Side-chain replacements in a minibinder against an XRE family regulator

The target is an XRE family transcriptional regulator from Lactobacillus delbrueckii.

Target sequence: MIRQNSDVRAAIKASGLKQYEVATLMNVSASYLSQLLLQPLSEGHKKRIMAAIKQGESLKGEQE

Starting binder sequence: MSRKERIELLENQLEAAQEEFANFFESIGLSALNEFIKIVAGPDPFGEPPVPVKPSNIPPSQRDLNTFRRLYKKLESLKKQIKALL

Backbone model:
């Protein structure tokens, strides 16, 4: 069964971040992000999610 | 159970709840979802307009709204529990 936004979902998985961690970086609830990923994303929403993913990847790179 | 193990358990529960939410979403369709989001979640925190979706031939029901609210609150609760352990 294929969910919406497979490209964004794959980016989150590749980052090693959990969805709730991405939601935290965006200052939104886990419910908000979960429902957002089940709908077609606006350009604004997609940009915010991708920026949070990149921020999370950078923070993981600093952890040892 | 250690703190880390408790967080991992909650993370697994959150993932399972997200799958339950997605399966429910597929059963009711995007048109009903947009209406339920307005009622339960309120306005978009980023001010983005909703993406237009095709109208559904399946009308939303009070039973479906109640289920949506329960699942939406479950996800919020699980994240709050994880945050409290971080």
């Amino acid at each position: 069964m294929i969910r919406q936004n497979s490209d964004v979902r794959a980016a989150i998985k590749a980052s090693g971040l959990k969805q709730y961690e991405v939601a935290t970086l965006m200052n939104v609830s886990a419910s908000y992000l979960s429902q957002l990923l089940l709908q077609p994303l606006s350009e604004g929403h997609k940009k915010r999610i991708m920026a949070a993913i990149k921020q999370g990847e950078s923070l993981k790179g600093e952890q040892e | 159970m250690s703190r880390k193990e408790r967080i991992e358990l909650l993370e697994n529960q959150l993932e399972a709840a997200q799958e339950e939410f997605a399966n429910f979403f597929e059963s009711i369709g995007l048109s009903a979802l947009n209406e339920f989001i307005k009622i339960v979640a309120g306005p978009d925190p980023f001010g983005e307009p909703p993406v237009p979706v095709k109208p559904s031939n399946i009308p939303p029901s009070q039973r479906d709204l109640n289920t949506f609210r329960r699942l939406y609150k479950k996800l919020e609760s699980l994240k709050k529990q994880i945050k409290a352990l971080l």

Every structure and outcome here is a computed prediction, and no binding has been measured.

The first design carries L33V, in the binder's second helix, and predicted affinity increases. Leu33 only grazes target Gln39, and the shorter Val33 has no consistent target contact. Elsewhere, binder Glu26 comes to rest against target Arg3. The benefit may therefore be indirect, perhaps a small adjustment in how the helices sit. This design becomes the baseline.

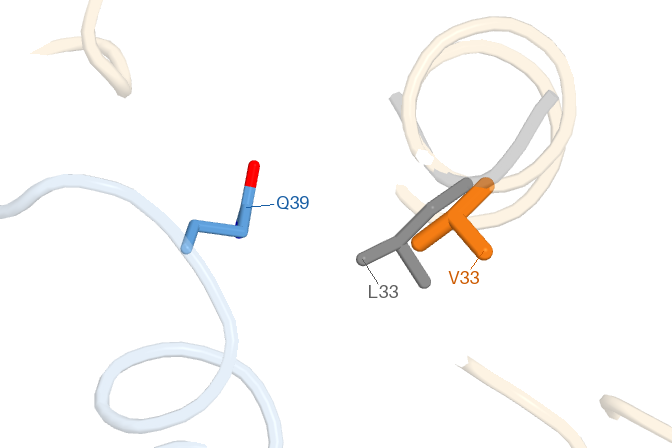
L33V near target Gln39, with the old side chain in gray, the new one in orange and the target in blue. Throughout, dashed lines are the polar contacts of just the one model drawn; the description keeps to bonds found in a majority of the models.

With F25A, in the first helix, predicted affinity decreases sharply. The Phe25 ring lies against target Gln35, Leu38 and Gln39, whereas alanine hardly reaches Leu38. Binder Asn34 gains a hydrogen bond to target Gln39, but binder Lys79 stops packing against target Thr24. The lost packing seems to outweigh the gains, and the baseline is kept.

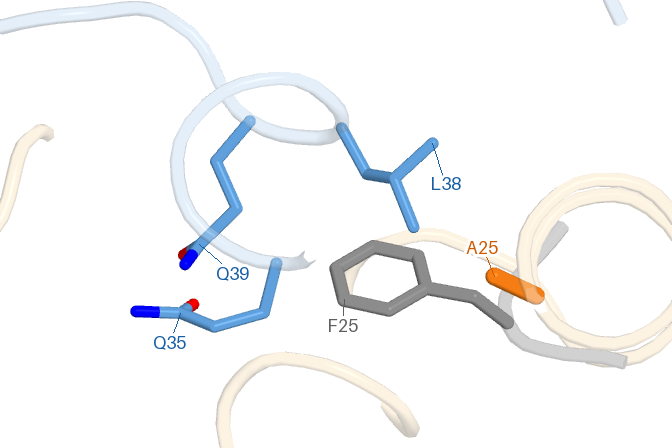
F25A with target Gln35, Leu38 and Gln39.

E11Y, also in the first helix, is computed to be strongly unfavorable. Glu11 both lies against target Tyr20 and hydrogen-bonds to it. With tyrosine here, the binder cannot be placed reliably, so its new contacts are unknown. A bulky neutral ring may be a poor substitute for the carboxylate, and Glu11 stays.

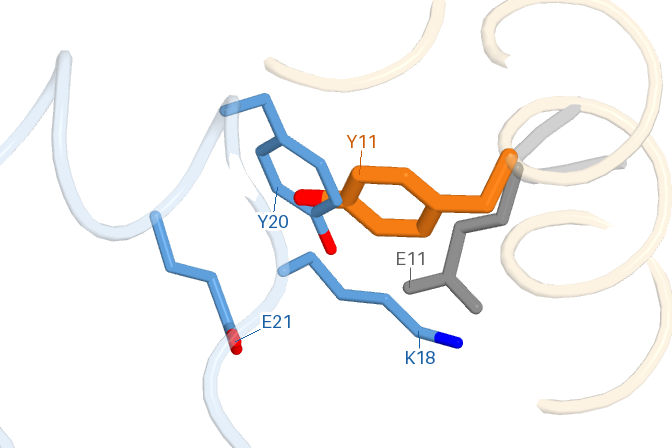
E11Y laid onto the baseline pose, with target Lys18, Tyr20 and Glu21.

The next design makes Y72K in the third helix, and predicted affinity decreases. Lysine still touches target Ser31, but the backbone hydrogen bond between Tyr72 and that serine is gone. Binder Glu76 rearranges its hydrogen bonds around target Ser29 and Ser31, while binder Phe25 and Leu30 lose touch with target Gln39. Removing the ring appears to disturb the fit well beyond this position. The replacement is dropped.

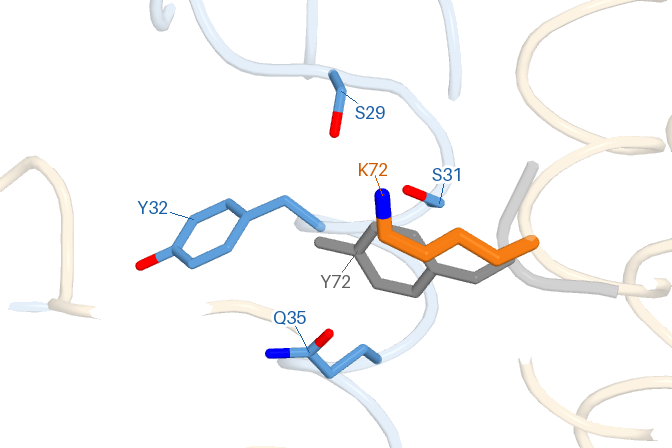
Y72K beside target Ser29, Ser31, Tyr32 and Gln35.

Together, Y72N and I82M in the third helix are computed to be highly unfavorable. In the baseline, Tyr72 meets target Ser31 and Ile82 rests on target Tyr20. The variant has no dependable pose, and either the smaller asparagine or the more flexible methionine could be responsible. Neither is kept.

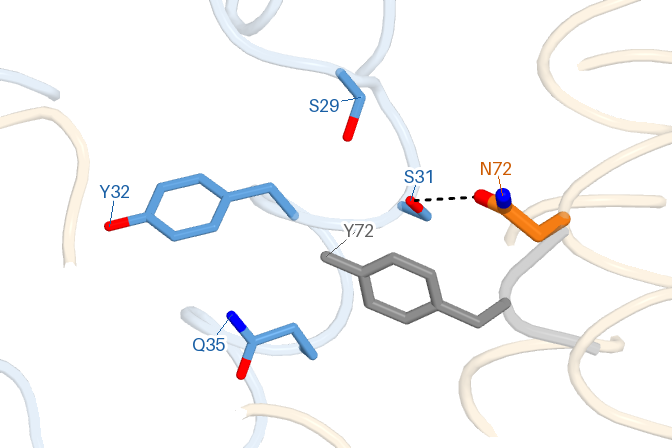
Y72N with target Ser29, Ser31, Tyr32 and Gln35.

E48R reverses a charge in the binder's long loop, and predicted affinity decreases greatly. Glu48 sits against target Gly44 and His45, on a helix that also carries target Arg48. Another arginine could bring repulsion or crowding, although the modelled complex is too uncertain to show either. The baseline stands.

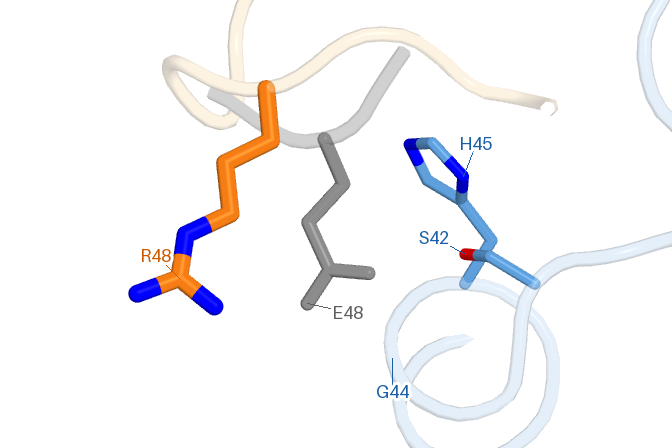
E48R near target Ser42, Gly44 and His45.

Back in the first helix, F25H is computed to be very unfavorable. Histidine keeps only target Leu38 among the phenylalanine's partners. Packing is also lost between binder Phe21 and target Leu38, binder Glu26 and target Arg3, and binder Lys79 and target Thr24. The smaller, more polar ring seems to loosen the wider interface and is set aside.

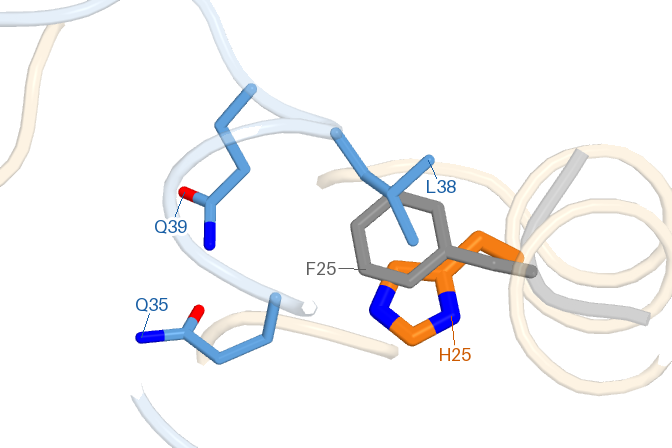
F25H alongside target Gln35, Leu38 and Gln39.

F25Y adds a hydroxyl to the original ring, and predicted affinity decreases steeply. Tyr25 lies against target Gln35 and Leu38 and hydrogen-bonds to the Gln35 backbone. However, it and binder Leu30 lose target Gln39, binder Phe21 loses target Ser34, and binder Lys79 again gives up its packing on target Thr24. A new hydrogen bond need not pay for the rearrangement that accompanies it. Phe25 remains in the baseline.

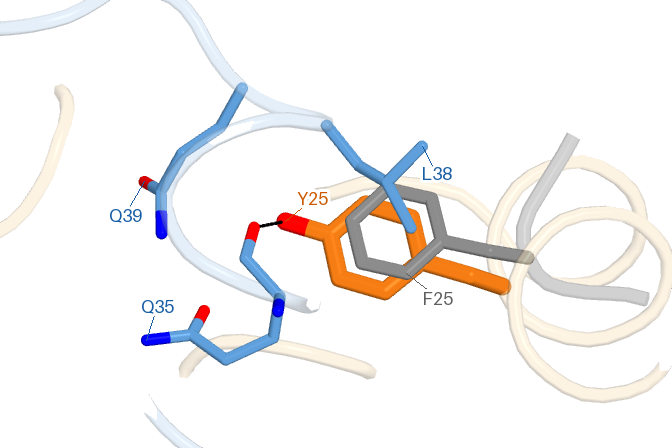
F25Y with target Gln35, Leu38 and Gln39.

A design combining E11V in the first helix with Y72I in the third shows a large decrease in predicted affinity. The original residues contact target Tyr20 and Ser31, respectively, and valine cannot reproduce the side-chain hydrogen bond of Glu11. No reliable arrangement emerges, and the two effects cannot be separated. Both replacements are discarded.

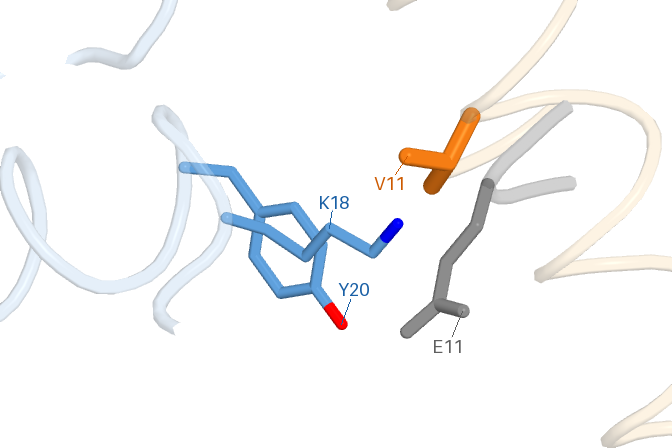
E11V near target Lys18 and Tyr20.

The first-helix pair Q18E and E26D is computed to be strongly unfavorable. Gln18 hydrogen-bonds to target Gln19 and Ser34, and Glu26 forms a salt bridge with target Arg3. Glutamate lacks the amide's hydrogen-bond donor, and aspartate shortens the reach toward the arginine. Either could matter, but the variant's pose is too uncertain to tell, and the baseline is unchanged.

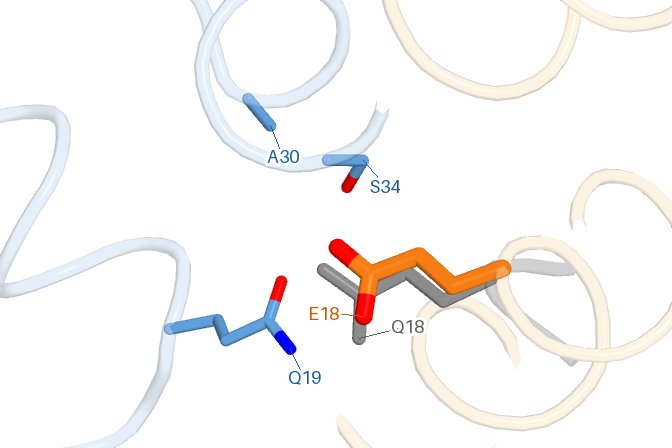
Q18E superimposed on the baseline pose, with target Gln19, Ala30 and Ser34.

F25Q leaves predicted affinity about the same. Glutamine retains contact with target Gln35 and Leu38. Binder Phe21 shifts from those residues to target Ser31, binder Ile37 and Ala41 gain target Tyr32, and binder Gln18 loses its hydrogen bond to target Ser34. These changes may roughly cancel. The replacement is not carried forward, but it suggests that position 25 does not require an aromatic ring.

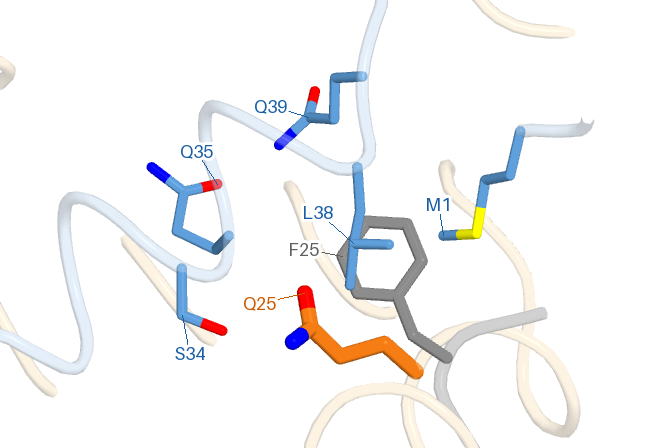
F25Q with target Met1, Ser34, Gln35, Leu38 and Gln39.

In the long loop, D44F causes a steep decrease in predicted affinity. Asp44 hydrogen-bonds to target Tyr32 and His45, which a phenyl ring cannot do. Losing these bonds while adding bulk is a plausible cause, though there is no trustworthy pose to confirm it. The aspartate is retained.

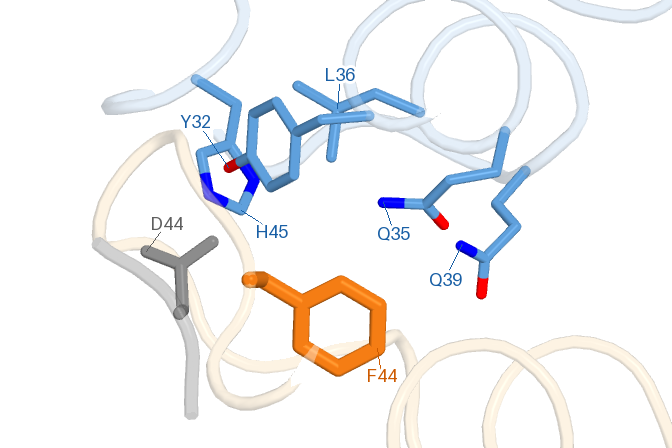
D44F laid onto the baseline pose, with target Tyr32, Gln35, Leu36, Gln39 and His45.

F21L, in the first helix, is computed to be highly unfavorable. Phe21 spreads across target Ser34, Gln35 and Leu38, while the leucine variant cannot be positioned with confidence. Both side chains are hydrophobic, so the ring's size or flat shape probably matters. Phe21 stays.

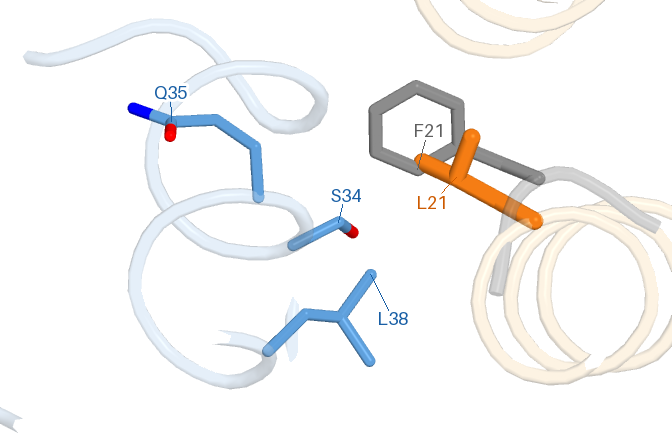
F21L beside target Ser34, Gln35 and Leu38.

K79D reverses a charge in the third helix, and predicted affinity increases. Lys79 touches target Tyr20, Thr24 and Ala30, with hydrogen bonds to Thr24 and the Val28 backbone. Asp79 contacts only Ala30 and hydrogen-bonds to its backbone. That alanine begins a target helix, where exposed backbone NH groups often suit a short acidic side chain, which may explain the gain. Binder Tyr72 and Glu76 lose their backbone hydrogen bonds to target Ser31, so those bonds appear dispensable. This design is the new baseline.

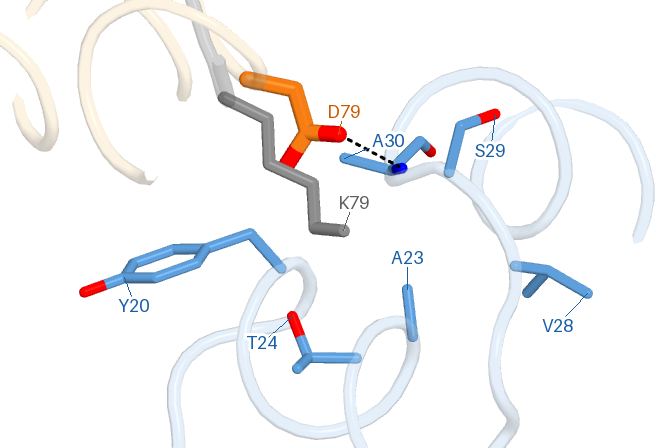
K79D with target Tyr20, Ala23, Thr24, Val28, Ser29 and Ala30.

L75I and K83L, made together in the third helix, are computed to be favorable. Leu75 touches target Ser31, and Ile75 extends that contact to Ala30. Position 83 stays peripheral, with lysine brushing target Thr24, Val28 and Ser29 and leucine brushing Tyr20 and Thr24. Target Tyr32 gains contact with binder Tyr72 and loses it with binder Phe46. The isoleucine's added packing may help, but neither replacement can be credited alone. Both enter the baseline.

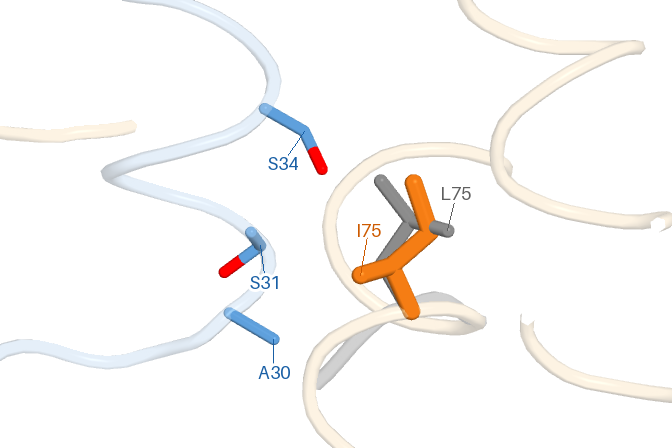
L75I near target Ala30, Ser31 and Ser34.

F25A is now made on this baseline, and predicted affinity increases. Alanine gives up target Gln35 and Gln39 but this time sits against Leu38. Binder Glu26 gains a hydrogen bond to the backbone of target Arg3, binder Leu30 reaches target Gln4, and binder Gln18 packs against target Gln19. The same replacement was strongly unfavorable before K79D, L75I and K83L, so these may let the binder settle in a way that suits a small residue. Ala25 is carried forward.

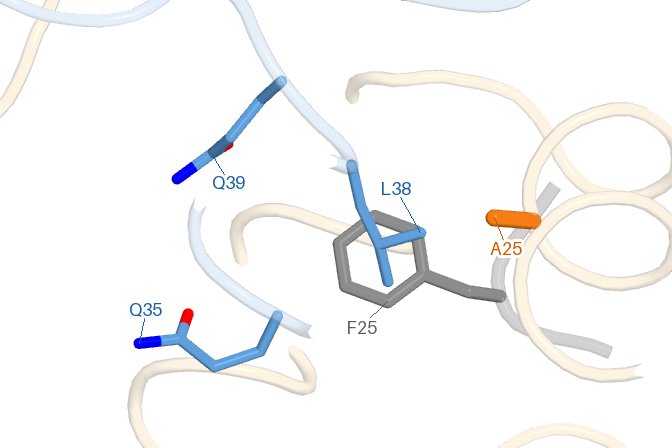
F25A shown with target Gln35, Leu38 and Gln39.

With F46L in the long loop, predicted affinity decreases. Phe46 lies among target Met26, Val28, His45 and Arg48. Leucine trades Met26 for Tyr32, and binder Ala41 loses its own contact with that tyrosine. The larger ring probably fills this site better, and it is kept.

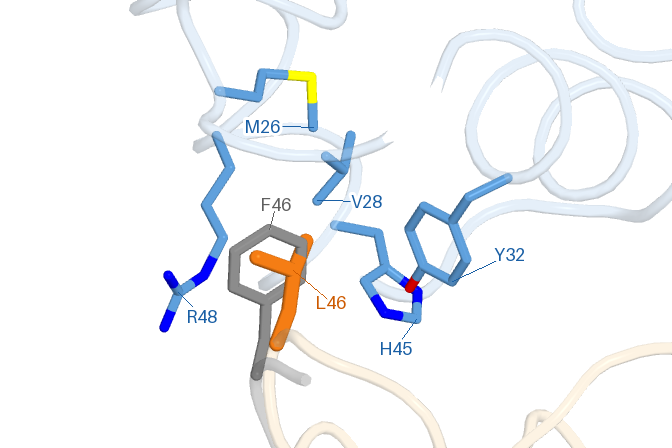
F46L among target Met26, Val28, Tyr32, His45 and Arg48.

G29V, in the loop between the first two helices, is computed to be roughly neutral. Gly29 only skims target Met1, and valine finds no lasting partner. Binder Glu26 loses its bond to the backbone of target Arg3, and binder Leu30 loses target Gln4. Their loss costs little here, so these contacts alone are unlikely to explain the gain from F25A. The baseline keeps glycine.

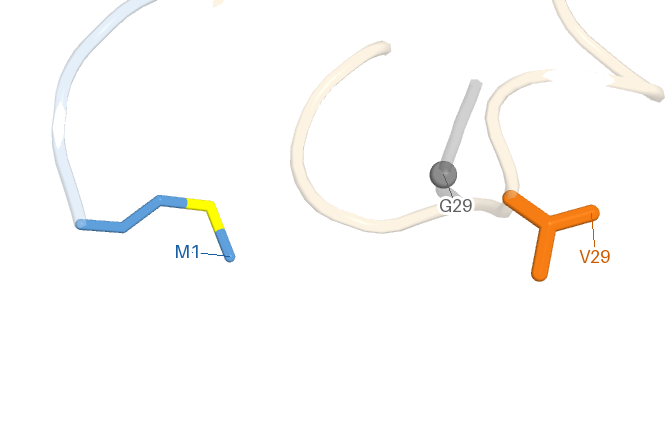
G29V near target Met1.

The best design overall carries F25A, L33V, L75I, K79D and K83L. It has a confidently modelled interface and a predicted affinity far above that of the starting binder.

Final binder sequence: MSRKERIELLENQLEAAQEEFANFAESIGLSAVNEFIKIVAGPDPFGEPPVPVKPSNIPPSQRDLNTFRRLYKKIESLDKQILALL

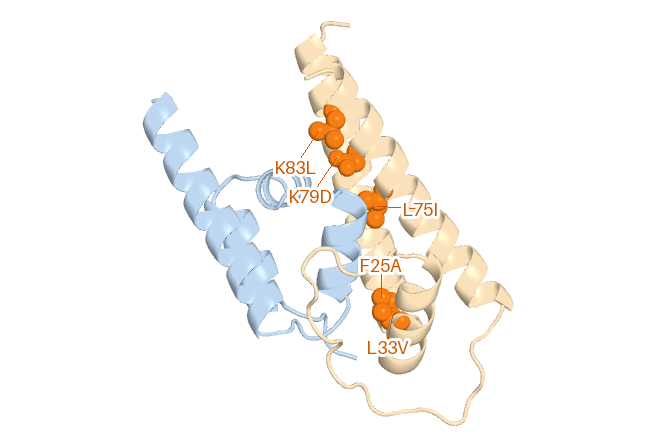
The whole final complex, with the target in pale blue, the binder in pale orange and the side chains that differ from the start as orange spheres.

The predictions favor a binder whose first helix combines an aromatic ring with well-placed polar groups. Phe21 covers target Ser34, Gln35 and Leu38, and Glu11 hydrogen-bonds to target Tyr20. Binder Gln18 bonds to target Gln19 and Ser34, while binder Glu19, Asn23 and Glu26 engage target Arg3, although none of these four is tested alone. In the long loop, the predictions favor Asp44 for target Tyr32 and His45, Phe46 for the site around target Met26 and Val28, and Glu48 beside target Gly44 and His45. On the third helix, they favor Tyr72 against target Ser31 and a short acid at 79 facing the backbone of target Ala30, with Ile75 and Leu83 supported as a pair.

The computed outcomes argue against tyrosine at binder position 11, leucine at 21 or 46, phenylalanine at 44, arginine at 48 and lysine at 72. Binder position 25 depends on its setting: histidine and tyrosine are unfavorable where tested, glutamine is tolerated, and alanine is favored only with the altered third helix. At positions 25, 33 and 79, the predictions ultimately favor smaller side chains with fewer direct contacts, so a replacement is best judged by how the whole interface responds.